Engineer: How does a small protein grip a surface where lysines and arginines crowd around methionine, leucine and tyrosine? That is the problem at this site on a DUF892 family protein from Elizabethkingia.

Target sequence: MLTETSGIHHSISTQDNDIQKNFRYLTLDQFFIKSLKEIYFLQDTLVSILKEIEAAAITPGLKKTFEDYQYQARKHLMRLEKIFRIIQNLPEKKANCGSEGIIKKLRCTINSNVEKSAIHDIALVLAFKKLIYYQLASYNGLLEIAIAMKDKNIANLLEKSFLEQKRSADHLNEITTPNINFDILR

Starting minibinder: SKDELLKELKDLLDDYEDELDDDDDDEDKAFYYYDEIYKKVDIAKENGVSDDELSKLMREYGFDFLD

Backbone model:
């Protein structure tokens, strides 16, 4: 009855629904925090992997693109750490089984030591796209949870990072269109 | 020296925390300090400051363990 009476009007049935609603919100908060830690791990991985990809790539325009993405990735990492501060939770990275195979494949491509070539650069980009689209889906899901929790400040931070990463993915697709890729292969 | 690098890192962490505590914080200014913190950590590691010393200081300011 305590929280129910402070702004909600009531009955025994209403109180039971409010208890279930409060329990559901506690579970949603816990899921948000777990998902935040998983995205934080992936965002930190993205910071390191962009350095690795940039070093492995030979196409100057592609190297510059990955260098620009490194700057952006550090900014997005800062925004996640701001979210941890808002929820008064110590930042903690949580490994994610869902992205593990994508990261492994990309690192195998980076470290293959096969002949560096425009074709190898295409393989790097295709592997990296899987990671960035996984991250986009993760941010979008977390943003939906933040909206449902009615946390405007957290939602704004997530949306800003989501939109910036989406623009980066779109830019990467433009670089690797069939016409551009065909020219690189030549 | 190691002690000077740790003091400089602490000063950057203080500046970053002050900017974040402002309700109207400037994201570009906060990111400047954040990025400088990241650079200073790399320099400290290169100059022999242990992961334990760095982790202890960074966690005091709400950062995760930095490996």
């Amino acid at each position: 009855m305590l929280t129910e009476t402070s702004g909600i009007h009531h009955s025994i049935s209403t109180q039971d629904n409010d208890i279930q609603k409060n329990f559901r919100y506690l579970t949603l908060d816990q899921f948000f925090i777990k998902s935040l830690k998983e995205i934080y791990f992936l965002q930190d991985t993205l910071v390191s992997i962009l350095k690795e990809i940039e070093a492995a790539a030979i196409t100057p325009g592609l190297k510059k693109t990955f260098e620009d993405y490194q700057y952006q990735a550090r900014k997005h990492l800062m925004r996640l750490e701001k979210i941890f501060r808002i929820i008064q939770n110590l930042p903690e990275k949580k490994a994610n089984c869902g992205s593990e195979g994508i990261i492994k494949k990309l690192r195998c491509t980076i470290n293959s030591n096969v002949e560096k070539s425009a074709i190898h650069d295409i393989a790097l980009v295709l592997a990296f796209k899987k990671l960035i689209y996984y991250q986009l889906a993760s941010y979008n899901g977390l943003l939906e949870i933040a909206i449902a929790m009615k946390d405007k400040n957290i939602a704004n931070l997530l949306e800003k990072s989501f939109l910036e990463q989406k623009r980066s993915a779109d830019h990467l697709n433009e670089i690797t269109t069939p016409n551009i890729n065909f020219d690189i292969l030549r | 020296s190691k002690d000077e690098l740790l003091k400089e890192l602490k000063d950057l962490l203080d500046d970053y925390e002050d900017e974040l505590d402002d309700d109207d914080d400037d994201e570009d200014k906060a990111f400047y300090y954040y990025d400088e913190i990241y650079k200073k950590v790399d320099i400290a590691k290169e100059n022999g400051v242990s992961d334990d010393e760095l982790s202890k200081l960074m966690r005091e300011y709400g950062f995760d363990f930095l490996d």

Analyst: Structures and binding changes here are computed, not measured, and reflect how a prediction model rates each variant's interface. Initially, the binder's first helix sets Tyr16 against target Met78, and Glu17, Leu20 and Asp21 around target Arg85. Its second helix lays Glu27, Phe31, Tyr34 and Asp35 along the target stretch from Tyr71 to Glu81. In the binder's tail, Asp64 reaches target Tyr40, Pro91 and Lys93.

Engineer: What happens with leucine in place of Phe31?

Analyst: The variant is predicted to bind worse. Leucine meets the same target residues, Tyr71, Arg74, Lys75 and Met78, and its neighbours even gain contacts. The broader aromatic ring presumably covers this patch better.

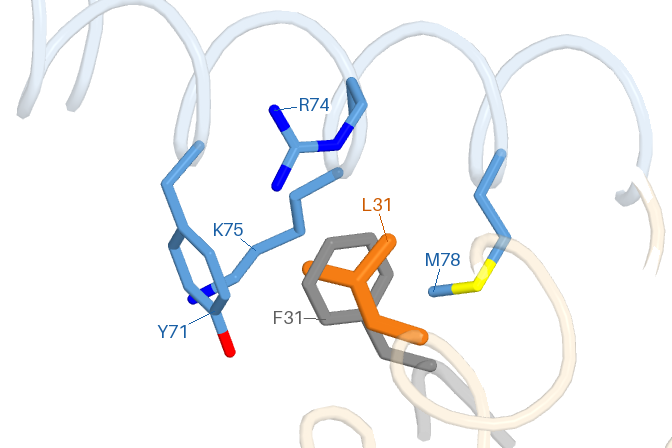
Leucine in place of Phe31 beside target Tyr71, Arg74, Lys75 and Met78, with the old side chain gray, the new one orange and the target's residues blue. Each close-up shows one of several predicted models, with close polar atoms joined by dashes; the text goes by what most predictions agree on, which may be fewer bonds.

Engineer: And lysine in place of Tyr16, with alanine in place of Gly62 in the tail?

Analyst: The modelled interaction gets weaker. Lysine gives up tyrosine's packing against target Met78, and alanine loses glycine's faint contact with target Leu90 and Pro91. The binder shifts, gaining a salt bridge to target Lys51 but lifting its own Leu20 off the surface. Either mutation could be responsible.

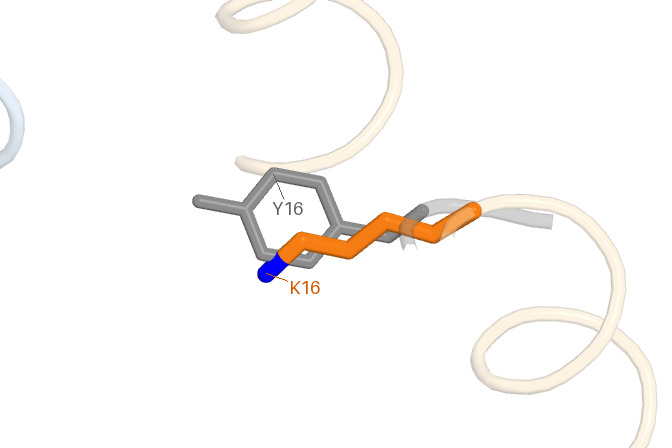
Lysine in place of Tyr16, with the old binder laid onto the new pose.

Engineer: What about serine in place of Phe31 and glutamate in place of Asp64?

Analyst: That pair is predicted to be severely damaging. The binder cannot be placed reliably, so its new contacts are unknown. Small, polar serine probably cannot replace the ring lying against target Tyr71 and Met78, though the longer acid could also disturb the tail near target Pro91.

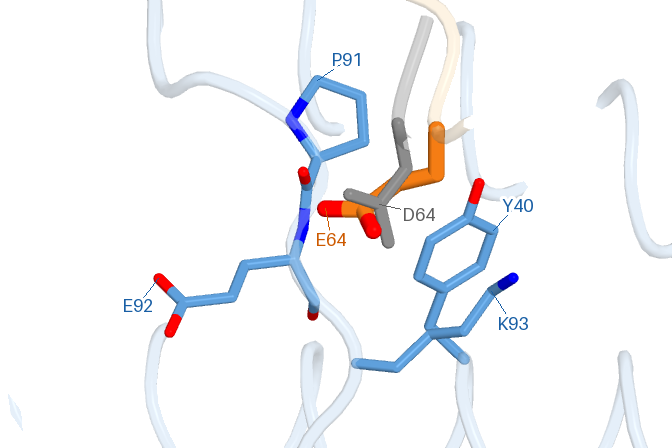
Glutamate in place of Asp64, laid onto the earlier pose, with target Tyr40, Pro91, Glu92 and Lys93.

Engineer: How does leucine in place of Glu27 fare?

Analyst: It underperforms badly in silico, with no dependable binding arrangement. Glu27 forms salt bridges with target Arg79 and Lys160, which uncharged leucine cannot do. As this is the only mutation, it suggests that the charge pairing helps anchor the second helix.

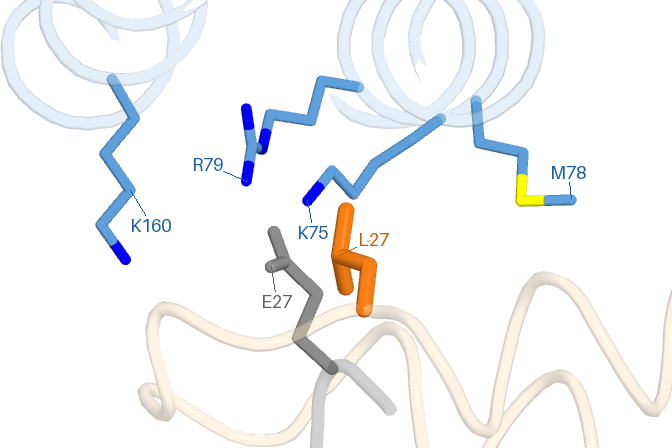
Leucine in place of Glu27, with target Lys75, Met78, Arg79 and Lys160.

Engineer: In the tail, what do leucine in place of Phe63 and asparagine in place of Asp67 do?

Analyst: This variant is predicted to bind better. Where phenylalanine only grazes target Glu81 and Leu90, leucine settles against Glu81. Asp67 has no lasting partner, while asparagine brushes target Asp44 and Lys93. Closer packing or less negative charge near target acids may help, although binder Glu17 loses its salt bridge to target Arg85. Both mutations enter the working design.

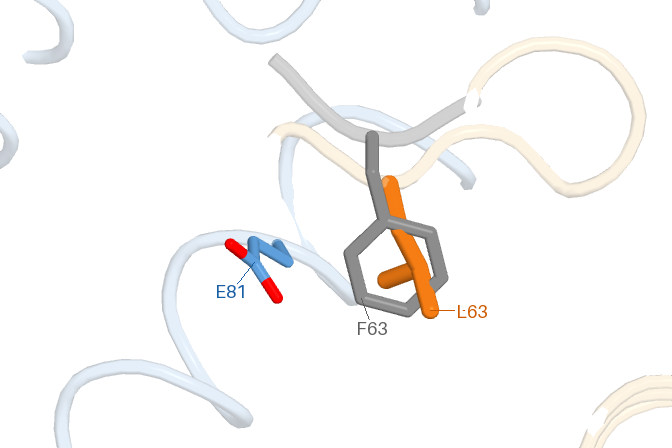
Leucine in place of Phe63 beside target Glu81.

Engineer: Suppose it then takes proline in place of Glu27 and methionine in place of Phe31?

Analyst: The modelled interaction becomes much weaker. Proline touches target Lys75 and Arg79 but makes no salt bridges, and methionine misses target Met78, which the ring reaches. The binder repositions, and its Tyr34 lets go of target Glu81. Proline may also alter the backbone, but these effects cannot be separated.

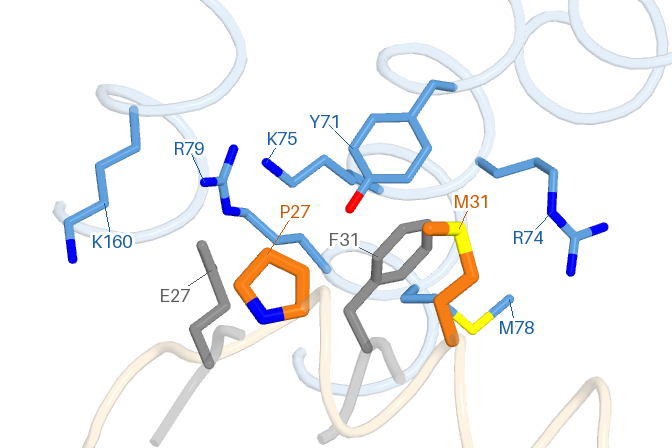
Methionine in place of Phe31 and proline in place of Glu27, with target Tyr71, Arg74, Lys75, Met78, Arg79 and Lys160.

Engineer: What about asparagine in place of Asp64 and glutamine in place of Leu66?

Analyst: Together they outperform the working design in silico, and both are kept. Asp64 at this stage pairs with target Lys93; asparagine instead rests on target Tyr40 and hydrogen-bonds to the backbone of Pro91. Glutamine turns a glancing contact with Lys93 into a backbone hydrogen bond. Binder Asn67 also gains hydrogen bonds to target Tyr40 and Glu81 and packing against Leu77, so the whole tail seems better seated.

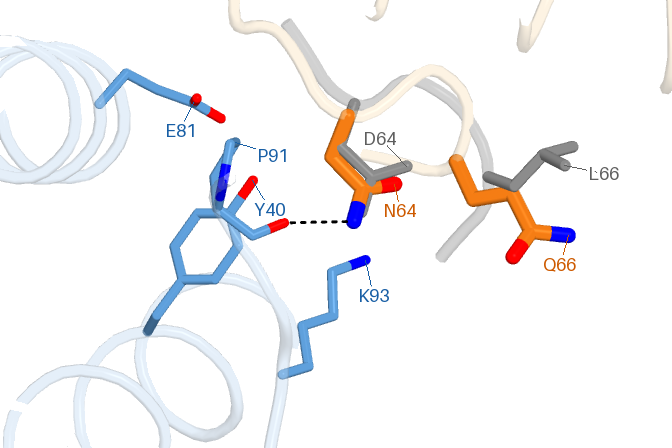
Asparagine in place of Asp64 and glutamine in place of Leu66, with target Tyr40, Glu81, Pro91 and Lys93.

Engineer: And serine in place of Glu17, alongside glutamine in place of Leu63?

Analyst: The variant is predicted to bind far worse. Position 17 only skims target Arg85 either way, but glutamine loses leucine's packing against target Glu81. The tail's hydrogen bonds from Gln66 to target Lys93 and from Asn67 to target Tyr40 also disappear. Leu63 may therefore brace the tail, though serine's share is unknown.

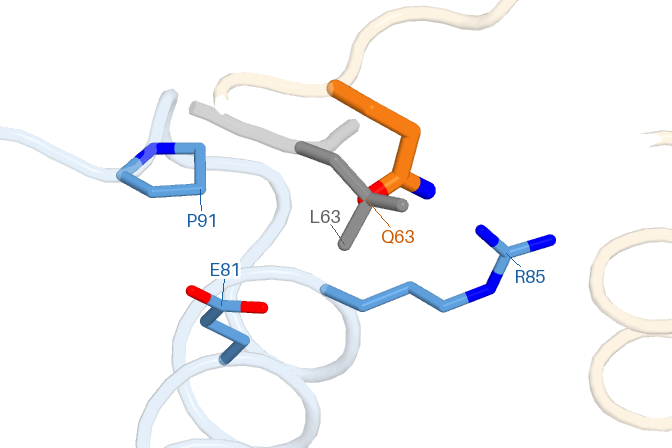
Glutamine in place of Leu63, with target Glu81, Arg85 and Pro91.

Engineer: What follows from proline in place of Tyr16 and, in the third helix, alanine in place of Arg59?

Analyst: Predicted binding is much worse, and no trustworthy placement emerges. The mutations remove side chains that lie against target Met78 and Leu90, respectively. Proline also lacks the backbone hydrogen that a helix uses for bonding, so it might distort the first helix.

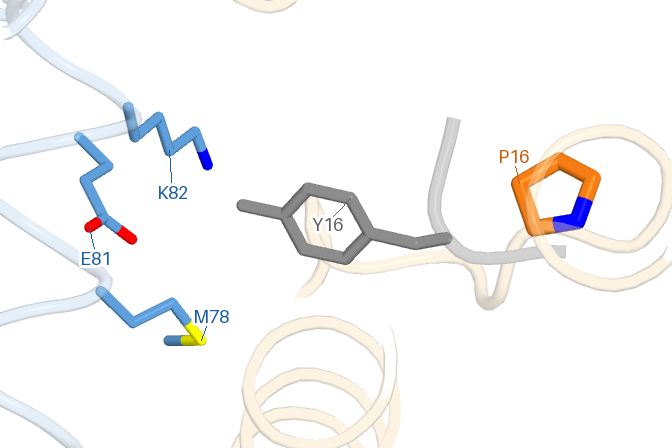
Proline in place of Tyr16, with target Met78, Glu81 and Lys82.

Engineer: How about tyrosine in place of Asp21 and arginine in place of Asn64?

Analyst: This combination underperforms in silico. Tyrosine trades a salt bridge with target Arg85 for a marginal touch. Arginine still lies against target Tyr40 but loses the hydrogen bond to Pro91, and binder Gln66 and Asn67 lose contacts too. Both the missing charge pair and the loosened tail are plausible causes.

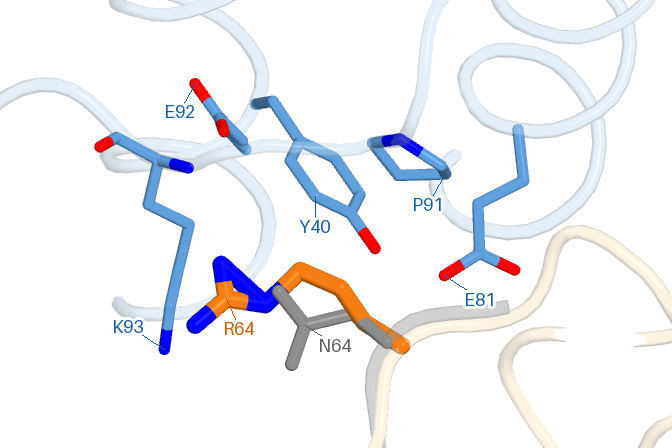
Arginine in place of Asn64, with target Tyr40, Glu81, Pro91, Glu92 and Lys93.

Engineer: What do leucine in place of Tyr16 and aspartate in place of Asn67 give?

Analyst: A far weaker modelled interaction. Leucine does not hold onto target Met78, and aspartate loses asparagine's hydrogen bonds to target Tyr40, Glu81 and Lys93. An amide can donate a hydrogen bond to Glu81, whereas an acid would be expected to repel it, but the missing tyrosine may matter as well.

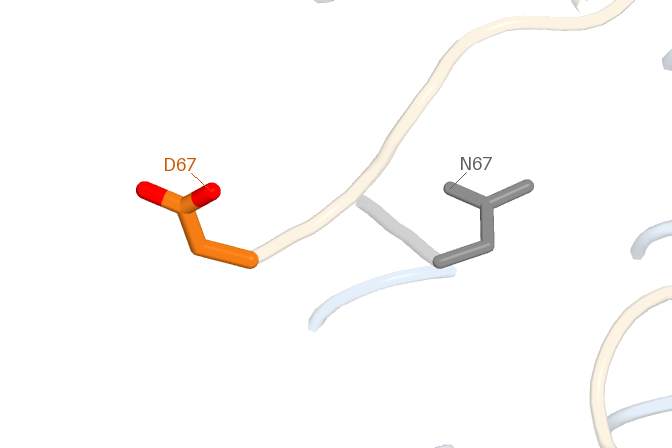
Aspartate in place of Asn67, with the old binder laid onto the new pose.

Engineer: And threonine in place of Glu17?

Analyst: It is predicted to be tolerated, with essentially no change. Threonine sits against target Arg85, which glutamate hardly reaches at this point, while binder Asp35 loses packing against target Arg74. An acid seems dispensable at position 17, but the working design keeps Glu17.

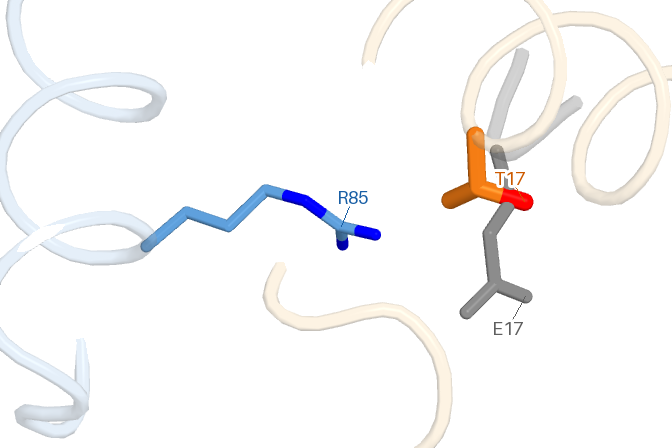
Threonine in place of Glu17 beside target Arg85.

Engineer: What happens with phenylalanine in place of Gly62?

Analyst: The mutation is predicted to be advantageous and joins the working design. Glycine makes only fleeting contact with target Glu81 and Pro91, whereas the ring spreads across target Arg85, Gln88, Asn89 and Leu90. It probably buries surface left exposed where the target's helix turns into a loop.

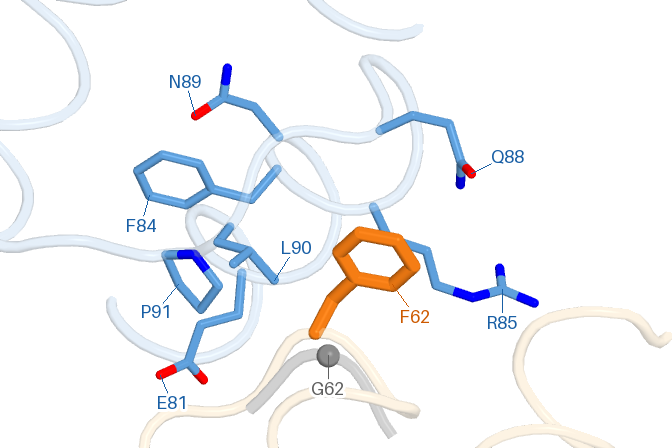
Phenylalanine in place of Gly62, with target residues including Arg85, Gln88, Asn89 and Leu90.

Engineer: What about glutamate in place of both Leu20 and Phe31?

Analyst: That variant is predicted to bind much worse, and its position on the target is unresolved. Leu20 normally lies along target Lys82 and Arg85, and Phe31 on the patch around target Arg74 and Lys75. Those basic residues have long hydrocarbon stems, so nonpolar cover may suit them better here than extra charge.

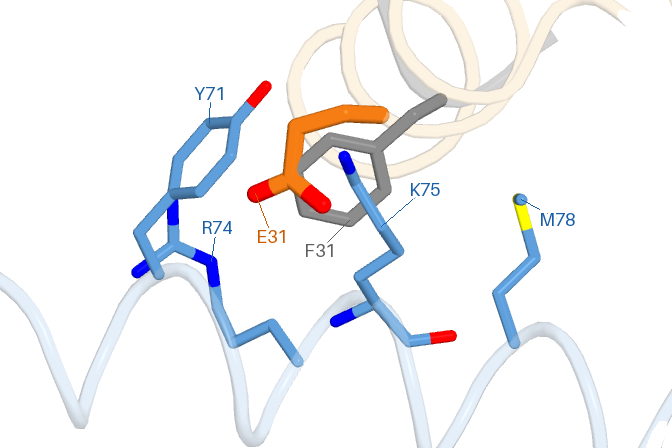
Glutamate in place of Phe31, laid onto the earlier pose, with target Tyr71, Arg74, Lys75 and Met78.

Engineer: And lysine in place of Tyr16, with glutamate in place of Asp28 in the second helix?

Analyst: The pair underperforms heavily in silico, leaving no credible complex to inspect. Lysine removes the ring against target Met78, and glutamate's extra length might upset the salt bridge from Asp28 to target Lys75. Every variant lacking Tyr16 fares worse, but each carries another mutation, so its importance remains an inference.

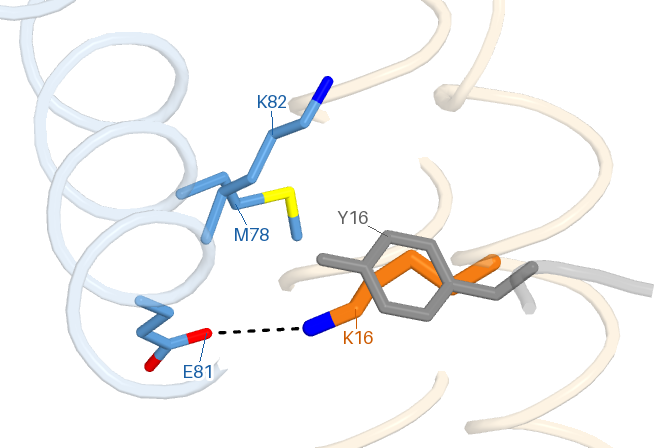
Lysine in place of Tyr16, with target Met78, Glu81 and Lys82.

Engineer: Which design comes out best overall?

Analyst: The one carrying Phe62, Leu63, Asn64, Gln66 and Asn67, all in the tail. It is predicted to bind far better than the start, with a confidently modelled interface.

Final sequence: SKDELLKELKDLLDDYEDELDDDDDDEDKAFYYYDEIYKKVDIAKENGVSDDELSKLMREYFLNFQN

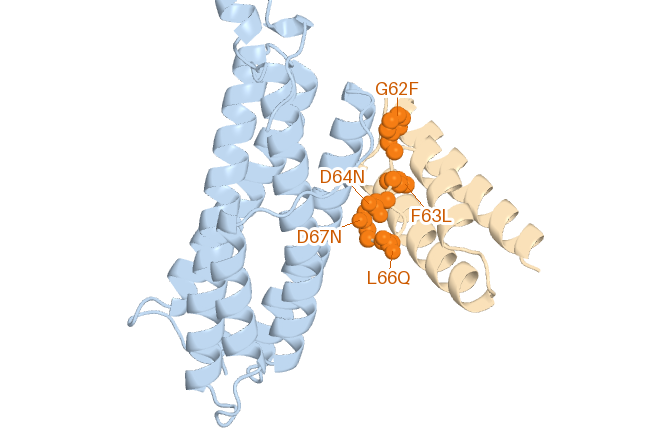
The whole final complex, with the target pale blue, the binder pale orange and side chains that differ from the start as orange spheres.

Engineer: So what does this target want from a binder?

Analyst: On the binder's helices, the predictions favor an aromatic ring at position 31 and an acid at 27 facing target Arg79 and Lys160. Less directly, they support Tyr16 against target Met78 and a nonpolar Leu20. Binder Tyr34 meets target Met78 and Glu81, while aspartates at 21, 25, 28 and 35 pair with basic target residues, though no variant isolates their worth.

In the tail, they favor phenylalanine at 62 and, judging from paired mutations, leucine at 63 and neutral amides at 64, 66 and 67, with hydrogen bonds to target Tyr40, Glu81, Pro91 and Lys93. They argue against proline at the helical contacts, small or charged replacements for the packing residues, and an acid at 67 beside target Glu81.